# Tuning a minibinder against RadC

The starting design is a 76-residue helical minibinder that the prediction cannot place on its target with any confidence. That target is the bacterial DNA repair protein RadC, possibly just one domain of it.

Target sequence: METSHQETETTDLLNRYRNTRCKVCLIRENDPLPLIRINSPEKVYRLVKDELASSDRETMLSIMLDTGLHLIGIETVAIGSLNVCGSTASEIFKSAILTNAACIILAHNHPSGNLEPSSEDVAFTNNLIKCGKLLGIRVHDHLIVSSKGFMSMDEHGLINL

Starting design: NIEEEFNELRDKFLDRLIEFVYEEDDDVDDEEVEELYESATEIFKEIKTIAKNDESLKKQIEKIKKFLDKLEKVIQ

Predicted starting complex, target first:
């Protein structure tokens, strides 16, 4: 079911979910959207690259998925200096619970375009994974994104799933 | 609005749970957490009574029950 027009539909859905720099993650139950299955980091990259690669500031997105890995919602969780602490983690999980997500994927950019994760990025992600185990909401991966590609923390063995 | 009250209790619980993780303390045996669970259970009981014959509230009830099941696992 994956075709080139699937990529266009993914971009359109991202634009629909992003209406503020605060929170965009609600999915209306009586306004169903086509199911978009996010089953690879390449699909995550295509979903978010236009927003993240063009951003002058560090921006973190939380991508919420159901048990079939279908997109439920996307939330902008931080802009500017990322506050990778408990309040950011709380916002991420509040949204995931509200949307009834089975799992989440994180993605952010570095304004320099550097794909190397900081030690803080990795530590934050591992703390989220620990919170997710307690809450029954898996943290699947964390991507760093640029115009030229992405870096997946899971593929590089940086996180303890 | 009773849904807003439940959302506020949920948010307080999440803040407290995440604080435990960041302090590297997995023990959530805390009087505040137990009080939040009891309050959320009481609100759920009221919502179920109101929504007994209202199909539009069934999905909200399912979300609340799923959250309460998660809460119970954490405090046990």
């Amino acid at each position: 079911m994956e075709t080139s027009h699937q990529e266009t539909e993914t971009t359109d859905l991202l634009n629909r979910y992003r209406n503020t720099r605060c929170k965009v993650c609600l999915i209306r139950e009586n306004d169903p959207l086509p199911l978009i299955r996010i089953n690879s980091p390449e699909k995550v990259y295509r979903l978010v690259k236009d927003e993240l690669a063009s951003s002058d500031r560090e921006t973190m997105l939380s991508i919420m998925l159901d048990t079939g890995l279908h997109l439920i919602g996307i939330e902008t969780v931080a802009i500017g200096s990322l506050n990778v602490c408990g309040s950011t983690a709380s916002e991420i999980f509040k949204s995931a619970i509200l949307t009834n997500a089975a799992c989440i994927i994180l993605a952010h950019n570095h304004p320099s375009g550097n794909l190397e994760p900081s030690s803080e990025d990795v530590a934050f992600t591992n703390n989220l994974i620990k919170c997710g185990k307690l809450l029954g909401i898996r943290v699947h991966d964390h991507l760093i994104v640029s115009s030229k590609g992405f870096m997946s923390m899971d593929e590089h063995g940086l996180i303890n799933l | 609005n009773i849904e807003e009250e439940f959302n506020e209790l949920r948010d307080k619980f999440l803040d407290r749970l995440i604080e435990f993780v960041y302090e590297e303390d997995d023990d959530v045996d805390d009087e505040e957490v137990e009080e939040l669970y009891e309050s959320a259970t009481e609100i759920f009981k009221e919502i179920k009574t109101i929504a007994k014959n209202d199909e539009s509230l069934k999905k909200q009830i399912e979300k609340i029950k799923k959250f309460l099941d998660k809460l119970e696992k954490v405090i046990q």

All structures and binding effects here are computed, so experiments might show something different. Each variant mutates the best binder so far, called the incumbent, and is compared with it.

## 1. I61V

Problem: If I61V were the only difference from the starting design, would predicted binding remain the same?

Solution: No, it would increase, and this variant becomes the incumbent. The binder now has a defined pose, but the smaller V61, in helix 3, makes no lasting contact with the target. The contacts leave the gain unexplained.

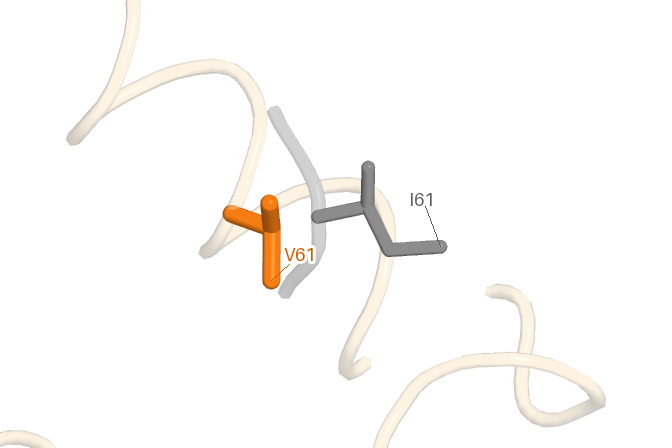
I61V, with no target residue near enough to draw; close-ups show old side chains in gray, new ones in orange and target residues in blue. Each close-up shows one of several predicted models, with close polar atoms joined by dashes; a bond that most other predictions lack is treated as absent in the text.

## 2. V21R

Problem: Does V21R hurt predicted binding?

Solution: Yes, badly. In helix 1, V21 rests against the target's C131, L134 and L135, whereas the arginine variant has no reliable pose. A long, charged side chain probably suits this nonpolar patch poorly.

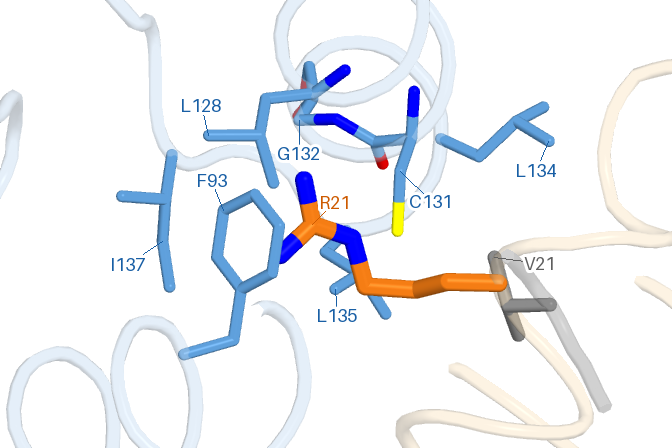
V21R overlaid on the earlier pose, near target C131, L134 and L135.

## 3. F67Y

Problem: Does F67Y compromise predicted binding relative to the incumbent?

Solution: No, it roughly matches it and is not kept. Either ring, in helix 3, lies against the target's I97 and L135. Hydrogen bonds shift around binder K63 and K70, but the added hydroxyl finds no partner on the target.

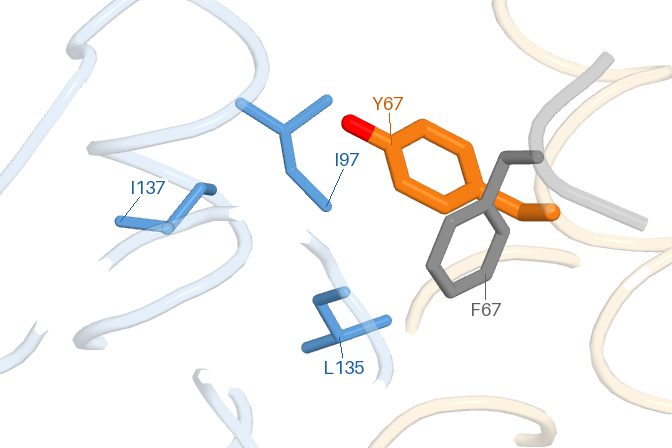
F67Y beside target I97, L135 and I137.

## 4. N7K

Problem: Is the N7K variant predicted to outperform the incumbent at binding?

Solution: No, it falls far short. N7, in helix 1, has no persistent contact with the target, yet with lysine the pose becomes uncertain. No lost contact at this position accounts for that.

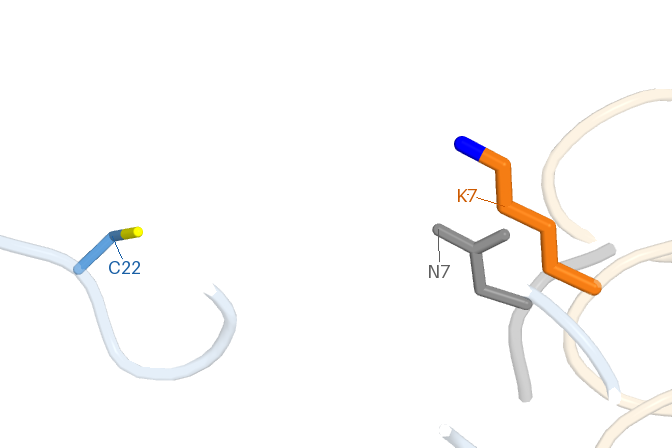
N7K with target C22.

## 5. F67W

Problem: If F67W were the only change, would predicted binding stay the same?

Solution: No, it would rise, so W67 is carried forward. Tryptophan keeps the packing against target I97 and L135 and adds a hydrogen bond to the L135 backbone. Its ring NH, which phenylalanine and tyrosine lack, may be the advantage. Helix 1 contacts also shift, with binder D15 no longer near the like-charged target E91.

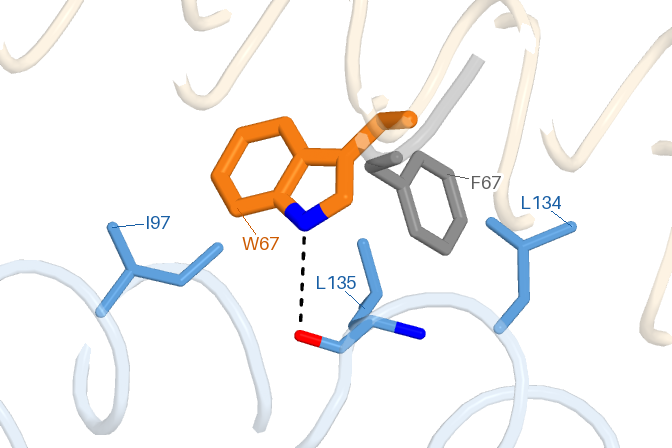
F67W beside target I97, L134 and L135.

## 6. Y22F

Problem: Does Y22F hurt predicted binding?

Solution: No, it helps, and F22 joins the incumbent. Both rings, in helix 1, nestle among target C85, G86, A89, F124, N127 and C131. Removing the hydroxyl plausibly avoids burying a polar group in a largely nonpolar pocket. Binder L14 also gains contact with target F93 and L135, and binder K70 hydrogen-bonds to the backbone of target K133.

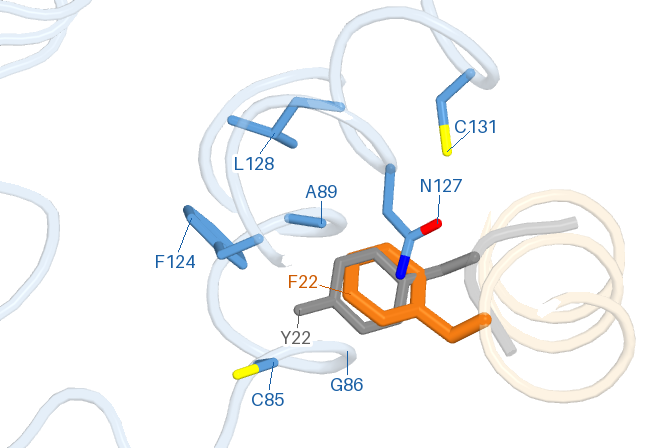
Y22F among target C85, G86, A89, F124, N127 and C131.

## 7. D11Y

Problem: Does D11Y compromise predicted binding?

Solution: Yes, severely. Old and new side chains both lean on target K94 from helix 1, so the contacts offer no clear cause. The bulky ring may be awkward here.

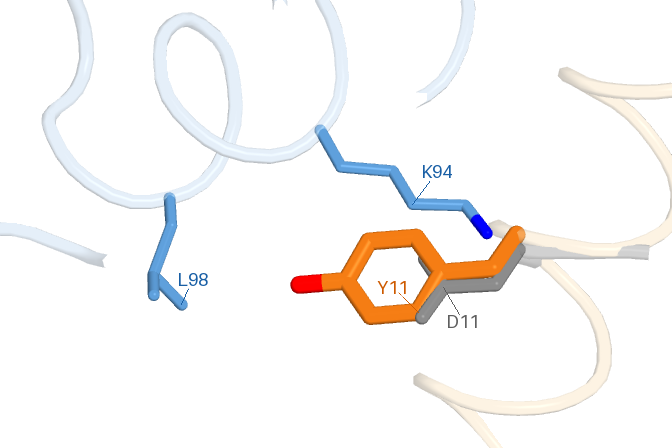
D11Y near target K94 and L98.

## 8. V74A

Problem: Does the V74A variant outperform the incumbent in predicted binding?

Solution: No, they perform alike, and V74 stays. This helix 3 valine only grazes target L134, so losing that touch with alanine apparently costs little.

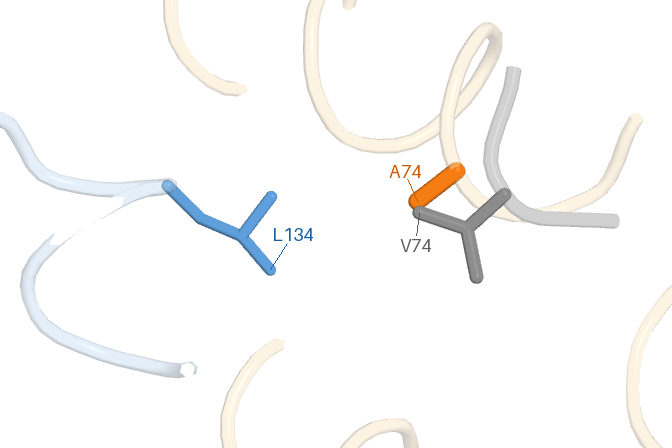
V74A near target L134.

## 9. L17Y

Problem: With L17Y as the only difference, would predicted binding remain the same?

Solution: No, it would drop sharply. L17, in helix 1, fits against target L134 and L135, while the tyrosine variant cannot be placed confidently. The larger, polar-tipped ring probably crowds these leucines.

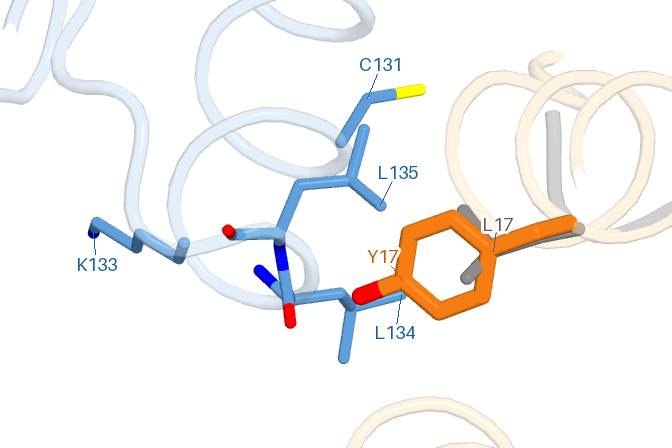
L17Y overlaid on the earlier pose, near target C131, K133, L134 and L135.

## 10. K70Y

Problem: Does K70Y hurt predicted binding?

Solution: Yes, greatly. From helix 3, K70 lies along target L134 and hydrogen-bonds to the K133 backbone. Tyrosine touches target K133, L134 and G136 but gives up that bond, which the extra packing seemingly cannot replace.

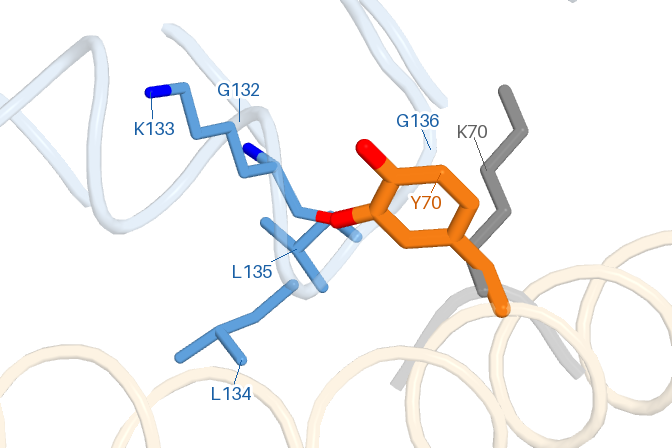
K70Y beside target K133, L134 and G136.

## 11. D11N

Problem: Does D11N compromise predicted binding?

Solution: No, it is about level, and the incumbent stands. Asparagine meets target K94 just as aspartate does. The negative charge thus looks dispensable, suggesting that tyrosine's trouble here is its bulk.

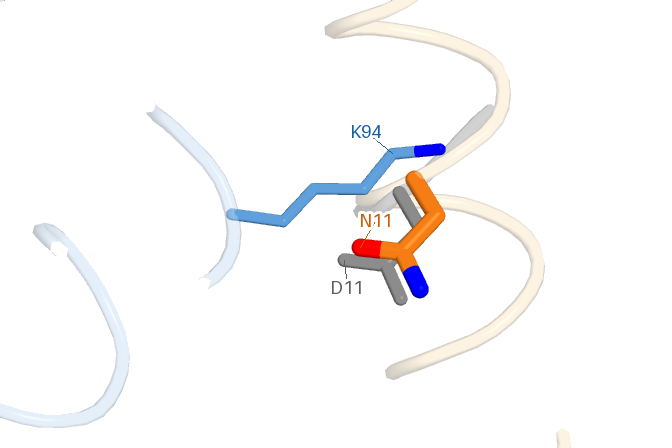
D11N beside target K94.

## 12. R10K, F22Y, D25N and V74L

Problem: Is a variant combining R10K, F22Y, D25N and V74L predicted to outperform the incumbent?

Solution: No, it underperforms by a wide margin. In helix 1, N25 loses the salt bridge from D25 to target K130, and Y22 restores the hydroxyl disfavored earlier and loses contact with target C131. Positions 10 and 74 only brush the target, before and after. The lost bridge and the hydroxyl are plausible causes, but this variant cannot separate them.

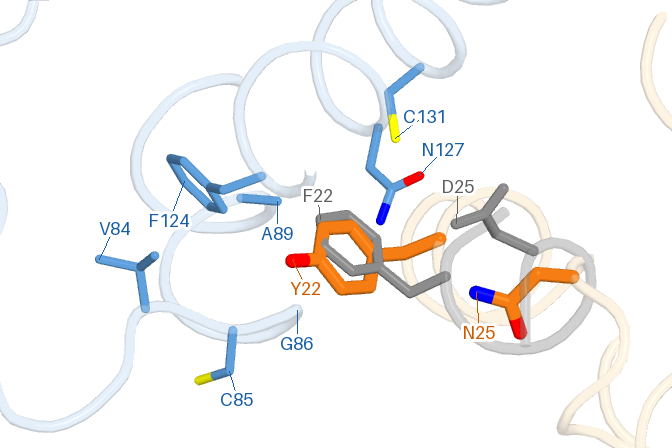
F22Y and D25N near target C85, F124, N127 and C131.

## 13. I18Y

Problem: If only I18Y were changed, would predicted binding hold steady?

Solution: No, it would fall steeply. I18, in helix 1, tucks against target A89, S90, F93 and C131, and tyrosine leaves no dependable pose. There is probably too little room for a ring.

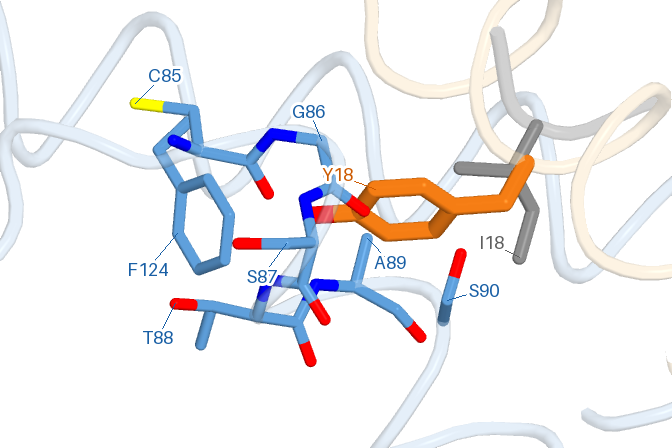
I18Y overlaid on the earlier pose, near target G86, A89, S90 and F124.

## 14. L71G

Problem: Does L71G hurt predicted binding?

Solution: No, it is essentially unchanged, and L71 is retained. Leucine and glycine alike barely reach target L134 from helix 3. Binder W67 gains contact with that residue while binder L14 and L17 lose some packing, with little net effect.

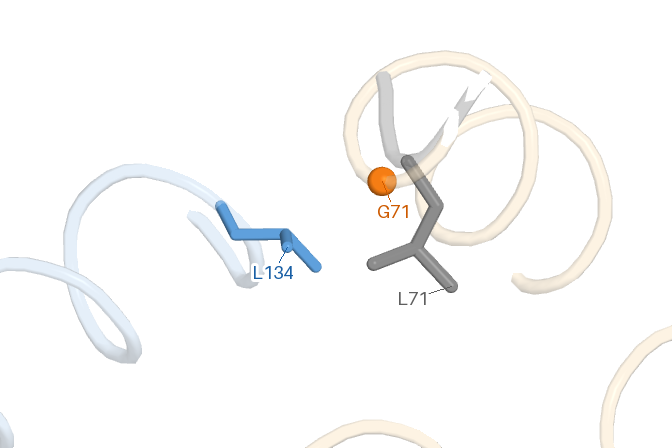
L71G near target L134.

## 15. D15E, L17I, I18Q and F22M

Problem: Do D15E, L17I, I18Q and F22M together compromise predicted binding?

Solution: Yes, heavily, and no confident pose remains. In the incumbent, D15 hydrogen-bonds to target S90 and forms a salt bridge with target K94, while L17, I18 and F22 supply nonpolar packing. These helix 1 mutations lengthen the acid, reshape the leucine, add polarity and remove a ring all at once, so none can be singled out.

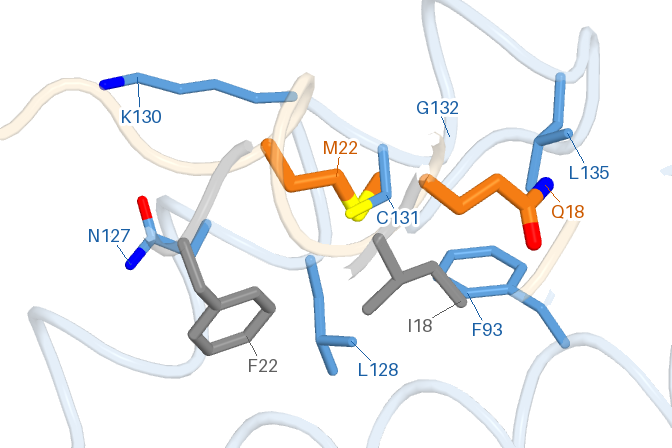
F22M and I18Q overlaid on the earlier pose, near target F93, N127, C131 and L135.

## 16. F22L

Problem: Does the F22L variant outperform the incumbent in predicted binding?

Solution: No, it does far worse. Of the target pocket that surrounds F22, leucine reaches only N127, and binder L14 also loses packing. Being nonpolar is apparently not enough: the pocket seems to need a broad, flat ring.

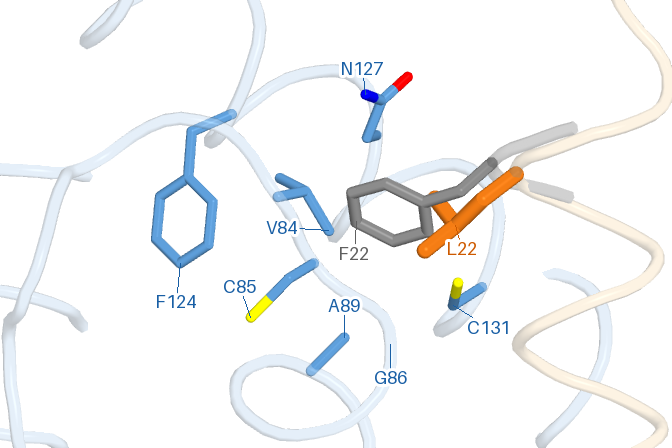
F22L among target C85, G86, A89, F124, N127 and C131.

## 17. K70F

Problem: Were K70F the only difference, would predicted binding remain the same?

Solution: No, it would decrease greatly. Phenylalanine rests on target L134 and L135 but cannot donate lysine's hydrogen bond to the K133 backbone. Tyrosine shares that loss, strengthening the inference that the bond matters.

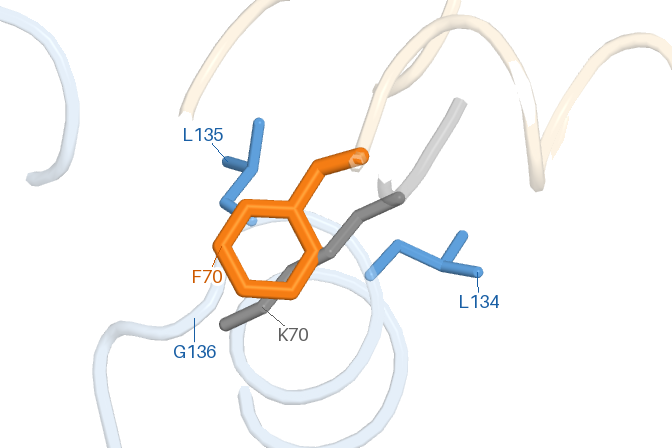
K70F beside target L134, L135 and G136.

## 18. D11N, L14I, I18V and D69K

Problem: Does combining D11N, L14I, I18V and D69K hurt predicted binding?

Solution: No, it helps, and all four enter the incumbent. In helix 1, N11 still meets target K94, and I14 keeps target K94 and I97 while releasing F93 and L135. The smaller V18 trades target S90 and F93 for G86, keeping A89 and C131, and binder L17 now reaches C131 too. Position 69, in helix 3, has no stable target contact either way.

Helix 1 may simply seat better. D11N alone makes little difference, and the other mutations are not tested separately, so none can take the credit.

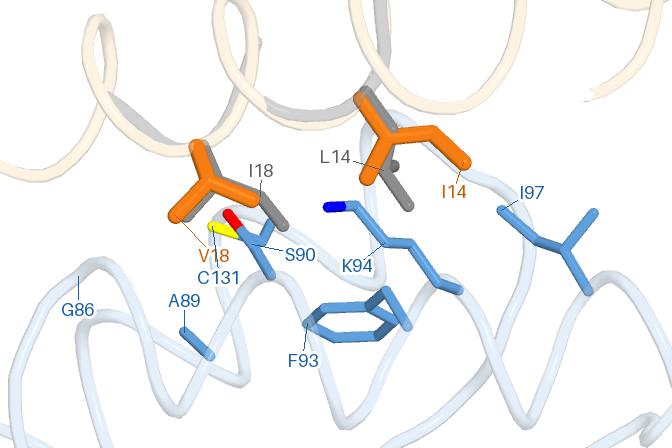
I18V and L14I near target G86, A89, F93, K94, I97 and C131.

## 19. K63R

Problem: Does K63R compromise predicted binding?

Solution: No, it about matches the incumbent, which keeps K63. From helix 3, lysine skims target N100. Arginine also skims target I97, L135 and I137, but such light touches seem to add little.

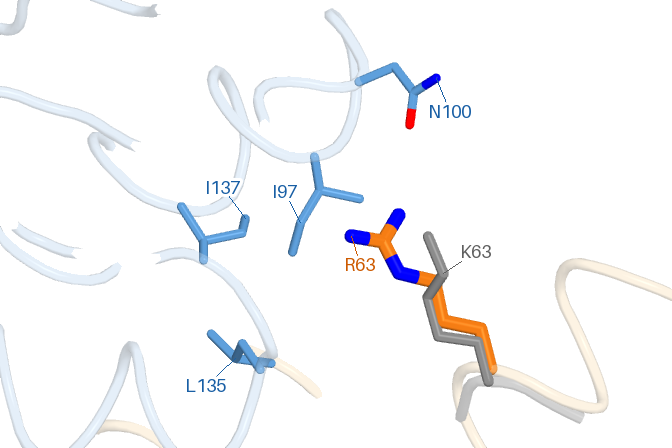
K63R near target I97, N100, L135 and I137.

## What RadC wants from a binder

The best design is variant 18, carrying D11N, L14I, I18V, Y22F, I61V, F67W and D69K. It has a confidently modelled interface and is predicted to bind far better than the start.

Final design: NIEEEFNELRNKFIDRLVEFVFEEDDDVDDEEVEELYESATEIFKEIKTIAKNDESLKKQVEKIKKWLKKLEKVIQ

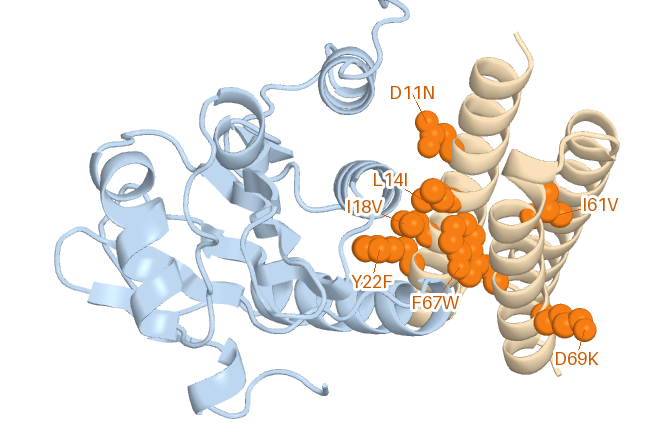
The final complex, with the target in pale blue, the binder in pale orange and side chains that differ from the start as orange spheres.

The predictions favor a nonpolar stripe on binder helix 1, laid across the target helices that carry A89 to I97 and F124 to L135. Binder positions 14, 17, 18 and 21 suit aliphatic side chains, here isoleucine, leucine, valine and valine. Position 22 prefers phenylalanine to tyrosine or leucine in the pocket by target F124.

Polar contacts flank this stripe. Binder D15 pairs with target S90 and K94, and binder D25 with target N127 and K130, although neither acid is tested alone. On helix 3, the predictions favor tryptophan at 67 and lysine at 70, which combine packing with hydrogen bonds to the target backbone at L135 and K133 respectively.

Binder positions 63, 71 and 74 tolerate the substitutions tried, and 11 accepts aspartate or asparagine. The predictions disfavor tyrosine at 11, 17 or 18, arginine at 21, aromatic rings at 70 and, for reasons the contacts do not reveal, lysine at 7.